The target is a homeodomain-like domain-containing protein from bacteria, and the binder is a 65-residue minibinder. Every complex below is a computer model, and each effect on binding is read from that model, not measured at the bench.

Target sequence: MPESYLGVLGIAEALGVSRHAVHKWRTRHPDGSDHPFPEPDVEVDGAPGWRPDRIGDIVRWRDSLPGRGAGGGRPSLARQEYLKEAAARGLDREEAMRTLAAFAVEFPEMTEQELCAWLVGKWRH

Starting binder sequence: EYKTFSEIFEEVYKEEYKKITGEELSDNPDEYVFFNEYDDEITQKAMDKAADIYFEEVVFPEKKQ

Computed backbone of the complex, before any changes:
């Protein structure tokens, strides 16, 4: 039985992000950069493939990006304001955090402060 | 009707790409397309529009739709 490999679309589906996110991660974080995206296990005519068990490596890579929820310098005021604004609109804390996470997975290079401020700004307009 | 934010964003990105460039975004994973001079502009517009759709359809479901 042949080995199954995930292409860019397969990675995107497994992580719940757009293909655009995966393509952007690869191009902005090439081999030799400060935070290189995990290299494919195979390439066939230039099309990359990853073993399914590489998903964990990619998640860890994404979670290690500077600025994305890495914990450094994140002010609690931005999250507090976001949660207050969400509550005013009928979202409890769990729903508000799920909403924030949905954007964070697509834009891991944005900080939590930036995402919270962006969401509050969207709702107020 | 169930959609993730990322699914909505991808569709809107494709629409905005076409509006700005005049061409269809390729379905083939060609990483050079997403590292183009318009990517930041397309991303910003697509995020804004996809957020509106996501809020209306998923986050704040309608009272009687």

The starting binder has two main helices joined by a long loop. On the first, F5 and F9 rest against the target's F107 and its neighbors, while S6 and E10 reach the stretch from G16 to R19. The loop sits near the target's H20, H23 and T27. The second helix begins with acids, D39 and D40, facing the target's K24 and R28. Further along, M47, A51, Y54, F55 and F60 cover a greasy surface that includes F103, W118 and W123, while D48 and D52 pair with K122. This is the first baseline; each variant is compared with the best design so far.

## M47L + F55K

Is this binder improved by M47L + F55K?

Prediction: It appears not; binding worsens by a wide margin, and the baseline stays.

Both positions are on the second helix. In the baseline, M47 lies against the target's F107, M110 and W118, and F55 against F103, L119, K122 and W123. The variant's modelled complex is too uncertain to read new contacts from. A likely problem is K55, which puts a positive charge where a greasy ring sat, close to the target's own K122.

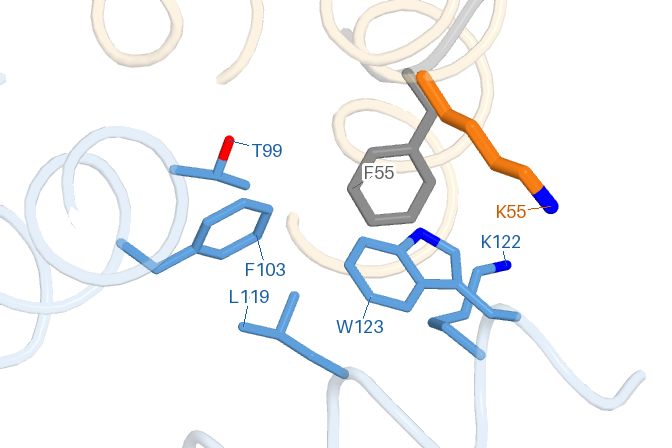
F55K laid onto the earlier design's pose, with the old side chain gray, the new one orange and target residues T99, F103, L119, K122 and W123 blue. Only one of the repeated predictions is pictured each time, with dashes for its possible hydrogen bonds; the discussion ignores those that don't recur across predictions.

## Y13R + D40G

After Y13R + D40G, does the binder bind the target more or less avidly?

Prediction: Apparently neither; binding looks unchanged, and the baseline stays.

Y13, on the first helix, touches the target's H20. R13 still does, though it also brings a positive charge near R19. On the second helix, D40 has a salt bridge with R28 that glycine, lacking a side chain, cannot make. Perhaps neighboring D39, also acidic, softens that loss.

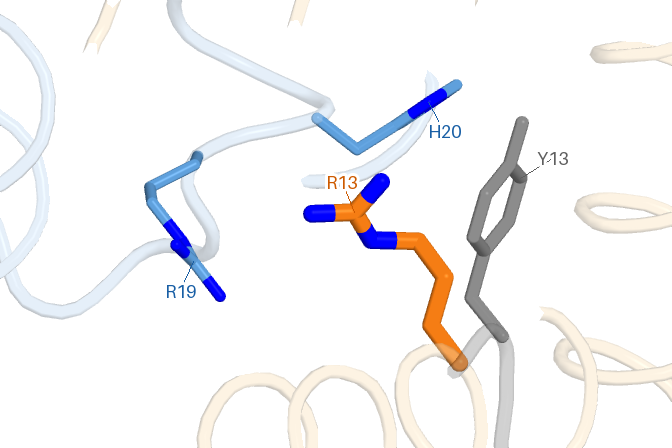
Y13R beside target residues R19 and H20.

## S6L + A51L

Would the S6L + A51L variant be a stronger or a weaker candidate for binding the target?

Prediction: Weaker, it seems, and by a lot; the baseline stays.

On the first helix, S6 hydrogen-bonds to the backbone of the target's G16 and to E106, and touches V17. On the second, small A51 nestles against F103 and W118. The model gives no reliable placement for either leucine. The likely trouble is bulk at two close-fitting spots, plus the loss of serine's hydroxyl, but the two mutations can't be separated.

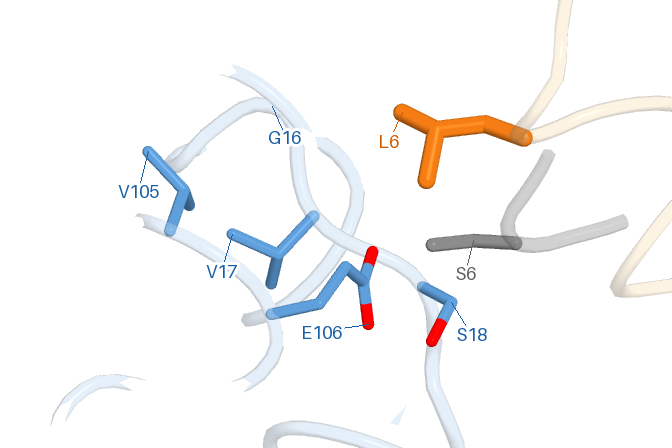
S6L near target residues G16, V17, S18, V105 and E106.

## E31A + F35Y + M47P + F55V

What happens to binding in the E31A + F35Y + M47P + F55V variant?

Prediction: It likely goes down, and the baseline stays.

The whole binder shifts on the target. In the loop, E31 had only a faint contact with H23, and A31 has none; F35 touched T27, and Y35 does not. On the second helix, P47 swaps M110 and W118 for H20, while V55 keeps only light contact with F103 and L119. Valine is probably too small to fill the space of a phenyl ring, and proline tends to disrupt helices.

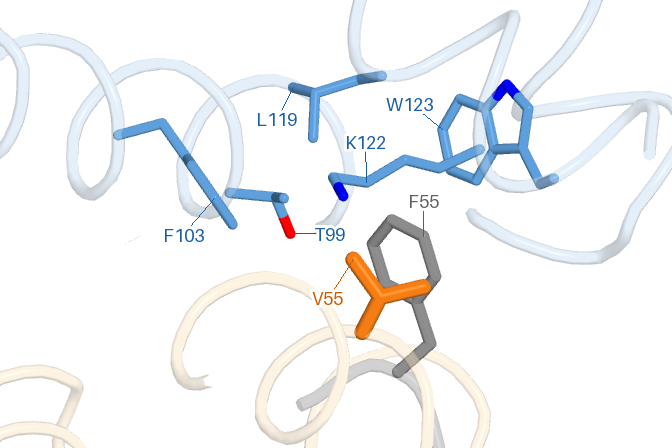
F55V near target residues T99, F103, L119, K122 and W123.

## S6H + P29H + M47Y + D52Q

What happens to affinity for the target when S6H + P29H + M47Y + D52Q is introduced into the binder?

Prediction: Affinity falls steeply, and the baseline stays.

H6 keeps the hydrogen bond to the backbone of G16 but loses the one to E106. In the loop, P29's faint contacts with V8 and H23 give way to an equally faint one with R19. Y47 gains a hydrogen bond to E106 but leaves M110 and W118. Q52 loses the salt bridge with K122, as expected for a side chain without charge. F5 and F9 also lose contacts, so the damage has no single source.

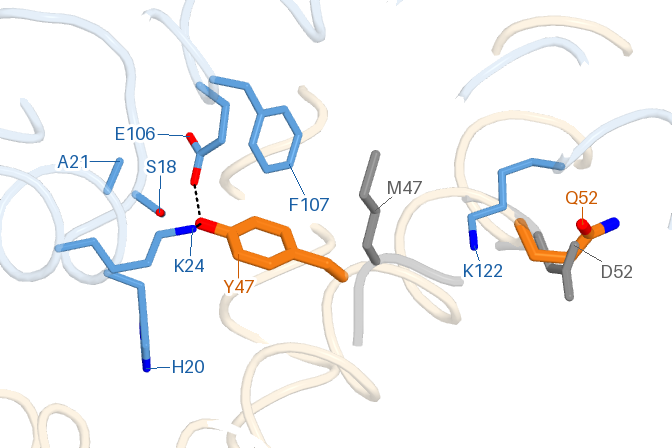
M47Y and D52Q near target residues S18, H20, A21, K24, E106, F107 and K122.

## A51L + F55V

Is this binder improved by A51L + F55V?

Prediction: It appears not; binding worsens greatly, and the baseline stays.

Both sit on the second helix, over the target's F103. The mutations pull in opposite directions: leucine adds bulk where alanine fits against F103 and W118, and valine removes it where F55 reaches F103, L119, K122 and W123. The modelled complex is again too uncertain to show new contacts, but a mismatch of shape is a reasonable inference.

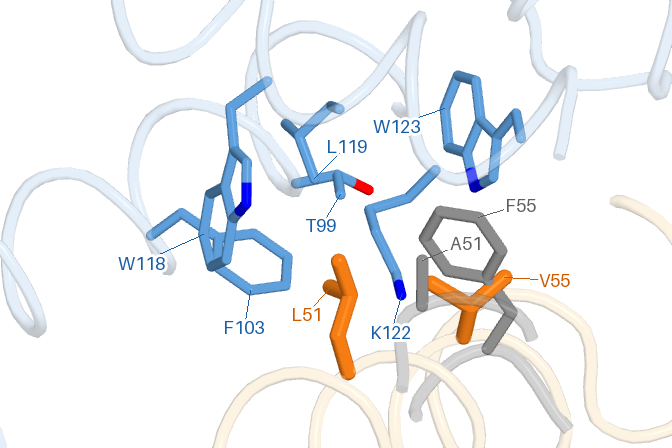
A51L and F55V near target residues T99, F103, W118, L119, K122 and W123.

## S26P + D30N + E31L + M47R

After S26P + D30N + E31L + M47R, does the binder bind the target more or less avidly?

Prediction: Apparently neither; binding looks unchanged, and the baseline stays.

Three mutations are in the loop. Position 26 touches nothing before or after, N30 gains hydrogen bonds to the backbone of V8 and L9, and L31 makes only faint contacts. On the second helix, R47 still lies against F107 and W118 and adds a salt bridge with E109. Arginine's long chain and charge may offset the loss of methionine here. Meanwhile E10 loses its hydrogen bond to the backbone of R19.

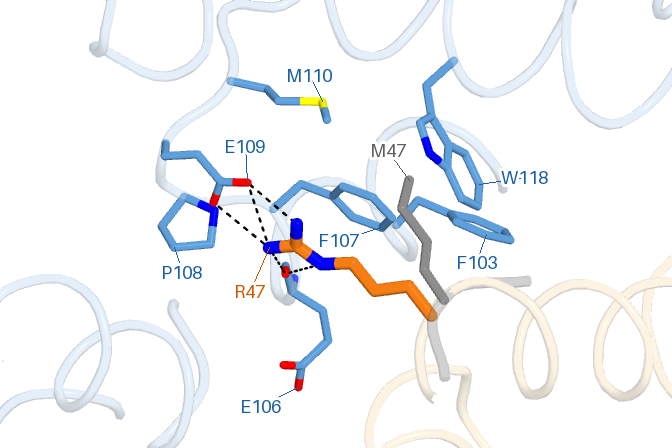
M47R near target residues F103, E106, F107, P108, E109, M110 and W118.

## D30N + Q44A + F60Y + E62R

Would the D30N + Q44A + F60Y + E62R variant be a stronger or a weaker candidate for binding the target?

Prediction: Stronger, it seems; all four mutations carry forward into a new baseline.

The clearest change is at the end of the second helix. E62 touched nothing, whereas R62 forms a salt bridge with the target's E95 and lies along R98, despite their like charges. Y60 keeps L91 but gives up R89 and W123. In the loop, N30 brushes A47; position 44 has no contact either way. Opposite charges meeting at E95 probably help, though the four mutations were never tested singly.

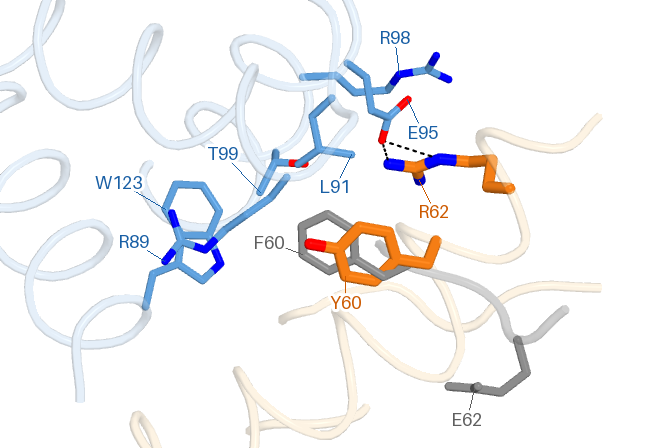
F60Y and E62R near target residues R89, L91, E95, R98, T99 and W123.

## F9W + Y32L + D39E + F55Y

What happens to binding in the F9W + Y32L + D39E + F55Y variant?

Prediction: It likely goes down, and the baseline stays.

The contacts don't clearly say why. On the first helix, W9 drops H20 but gains a hydrogen bond to E106. In the loop, L32 still touches H23. E39 trades its bonds with H20 and K24 for a salt bridge with R28. Y55 even adds L91 and F103 while losing L119. One visible cost is E10's lost hydrogen bond to the backbone of R19.

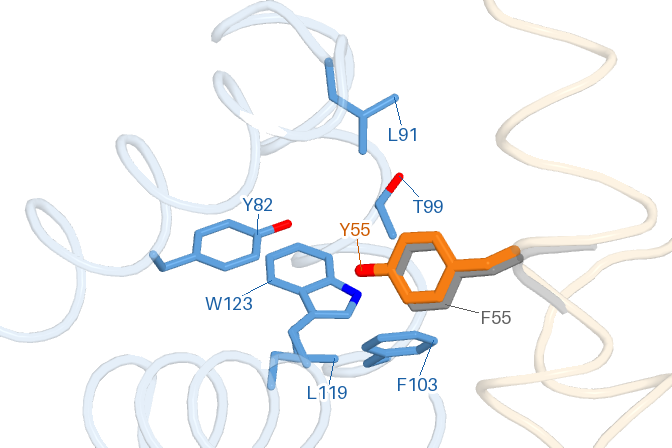
F55Y near target residues Y82, L91, T99, F103, L119 and W123.

## S26P + Y38L

What happens to affinity for the target when S26P + Y38L is introduced into the binder?

Prediction: Affinity rises, and both mutations join the baseline.

Neither residue touches the target before or after: position 26 is in the loop, and 38 is on the second helix. The visible gain is nearby, where P29 now rests against V8, L9 and R19, although D27 loses a salt bridge with R19. Proline restricts the backbone, so it may steady the loop, but the contacts can't confirm this or separate the two mutations.

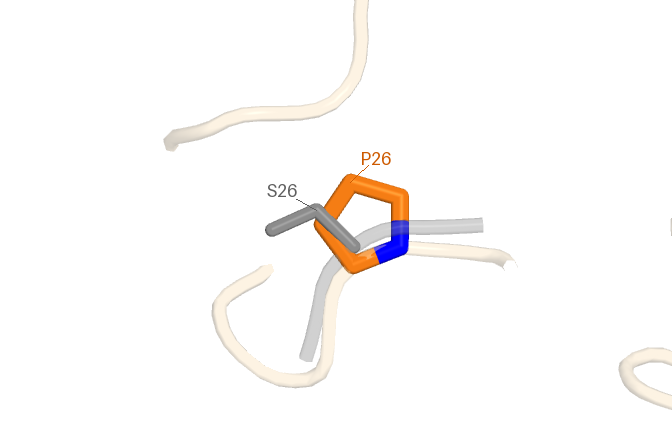
S26P, with no target residue close enough to be drawn.

## E10Q + D27Q + Y32T + N36E

Is this binder improved by E10Q + D27Q + Y32T + N36E?

Prediction: It appears not; binding worsens, and the baseline stays.

On the first helix, E10 has a salt bridge with R19 and touches S18 and H20; Q10 keeps only S18. In the loop, Q27 loses D27's backbone hydrogen bond to R19, and T32 gives up Y32's contacts with H20 and H23 for a bond to T27. On the second helix, E36 swaps hydrogen bonds to R28 for a salt bridge. Losing negative charge opposite R19 is a plausible cost.

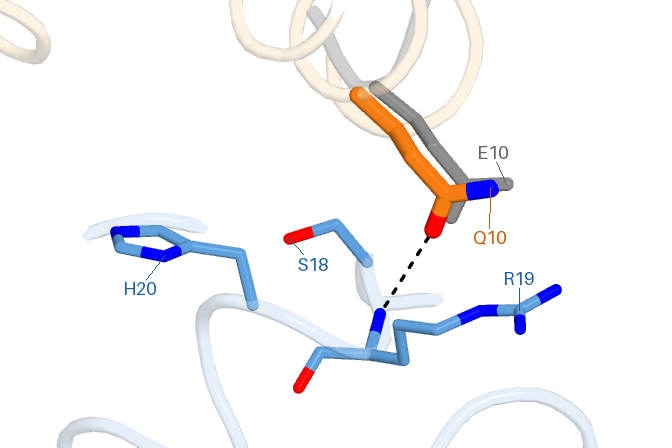
E10Q near target residues S18, R19 and H20.

## K3P + D27E

After K3P + D27E, does the binder bind the target more or less avidly?

Prediction: Apparently neither; binding looks unchanged, and the baseline stays.

Position 3, near the binder's start, touches nothing in either version. In the loop, E27 keeps the hydrogen bond to R19. That bond comes from the binder's backbone, which probably explains why a similar acidic side chain is tolerated. N36 loses one hydrogen bond to R28, with no evident penalty.

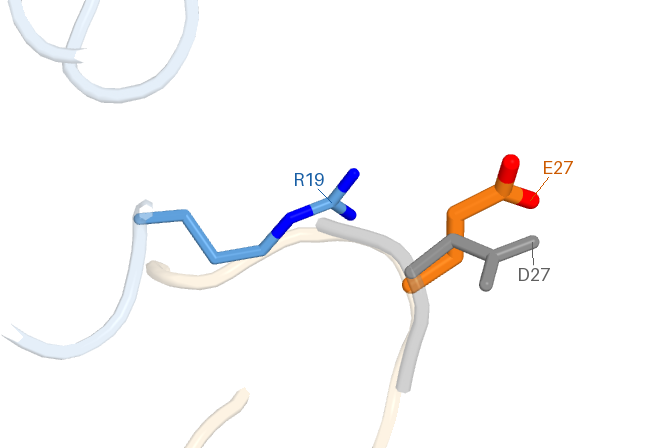
D27E beside target residue R19.

## F5W + S6F + Y54F + F55M

Would the F5W + S6F + Y54F + F55M variant be a stronger or a weaker candidate for binding the target?

Prediction: Weaker, it seems, and by a lot; the baseline stays.

On the first helix, F5 lies against A102, F103, E106 and F107, beside S6 with its bonds to G16 and E106. On the second, Y54 covers A102 and F103, while F55 meets T99, L119 and W123. No dependable new arrangement emerges from the model. Large rings at both 5 and 6 probably crowd this surface, but four mutations at once hide the individual effects.

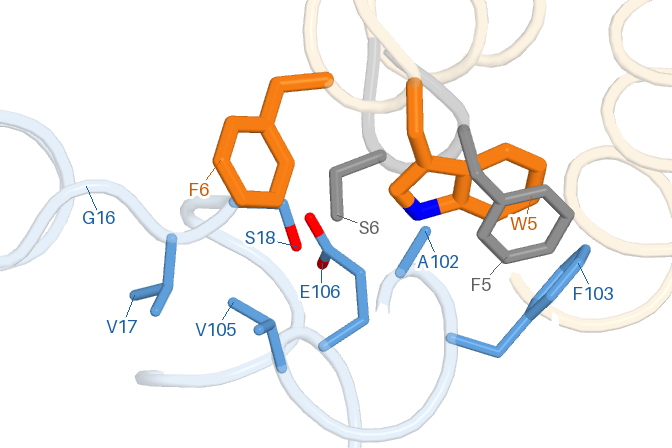
S6F and F5W near target residues G16, V17, S18, A102, F103, V105 and E106.

## F5Y + S6V + E10N + D39Y

What happens to binding in the F5Y + S6V + E10N + D39Y variant?

Prediction: It likely goes down sharply, and the baseline stays.

Y5 keeps most of F5's contacts but loses A102. V6 touches V17 and S18 without either of serine's hydrogen bonds, since its side chain is nonpolar. N10 has only faint contacts where E10 had a salt bridge with R19, and Y39 loses D39's salt bridge with R28. The likely theme is lost polar and charged pairing, shared among several positions.

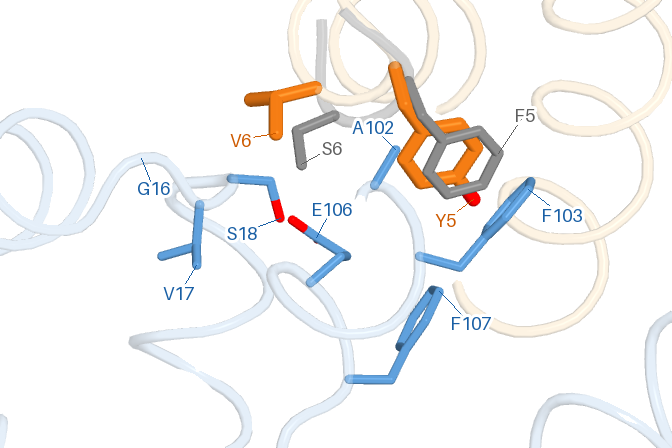
S6V and F5Y near target residues G16, V17, S18, A102, F103, E106 and F107.

## F5I + E10F + N36W + D40Y

What happens to affinity for the target when F5I + E10F + N36W + D40Y is introduced into the binder?

Prediction: Affinity falls steeply, and the baseline stays.

I5 still meets A102 and F103 but no longer E106 or F107. F10 touches R19 and H20 without a salt bridge. On the second helix, W36 gives up R28 for T27, and Y40 rests against R28 without pairing with its charge. Greasy or neutral side chains probably make poor substitutes for acids opposite these arginines.

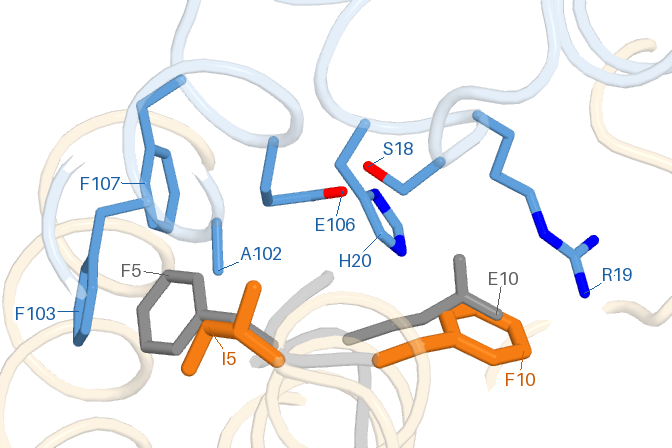
F5I and E10F near target residues S18, R19, H20, A102, F103, E106 and F107.

## Y60F + R62E

Is this binder improved by Y60F + R62E?

Prediction: It appears not; binding worsens, and the baseline stays.

This restores the original residues at two positions. F60 regains R89 and W123 but loses tyrosine's hydrogen bond to the backbone of R89. E62 touches nothing, whereas R62 paired with E95. A glutamate facing E95 would meet like charge, a likely reason for the drop, though the pair was changed together.

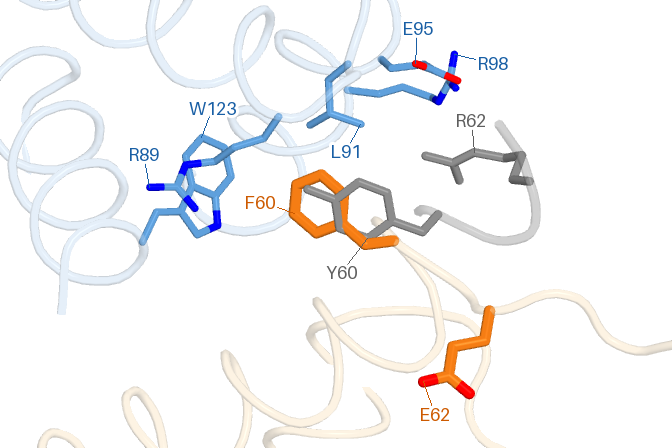
Y60F and R62E near target residues R89, L91, E95, R98 and W123.

The best design overall is therefore the starting binder plus D30N, Q44A, F60Y, E62R, S26P and Y38L, and it is predicted to bind far better than the start.

Final binder sequence: EYKTFSEIFEEVYKEEYKKITGEELPDNPNEYVFFNELDDEITAKAMDKAADIYFEEVVYPRKKQ

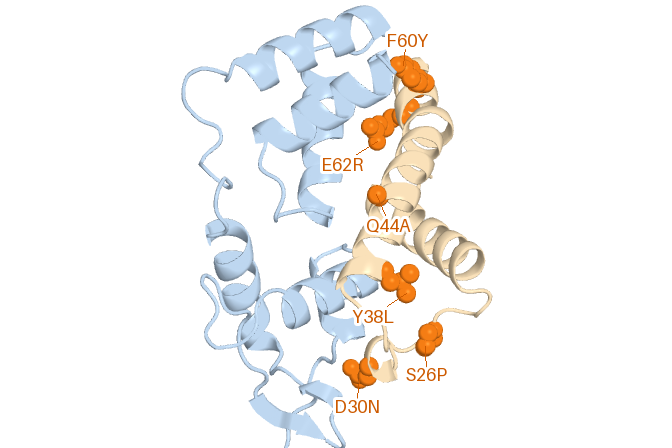
The whole final complex, with the target pale blue, the binder pale orange and the side chains that differ from the start shown as orange spheres.

## What this target wants from a binder

The predictions favor a greasy core flanked by well-placed charges. F5 and F55 call for phenylalanine: every replacement tried came in a losing variant, though always alongside other mutations. A51 seems to need a small side chain, as leucine appeared only in steep losses. M47 suits a long side chain that reaches F107 and W118; arginine was tolerated in one combination, while leucine, proline and tyrosine appeared in losing ones.

S6 favors a small, polar residue that can bond with G16 and E106. Acids suit the positions facing the target's basic residues: E10 opposite R19, D39 opposite R28, and D48 and D52 opposite K122. D40 also pairs with R28, yet its loss to glycine went unpunished in one variant. At the far end, R62 opposite the acidic E95 looks valuable, probably alongside Y60.

What to avoid is bulk at 6 and 51, a shrunken or charged side chain at 55, and neutral replacements for E10. Positions without target contacts still deserve attention, since S26P + Y38L improved the prediction without touching the target. Most mutations were tested in groups, so these are leads to test one at a time, not settled rules.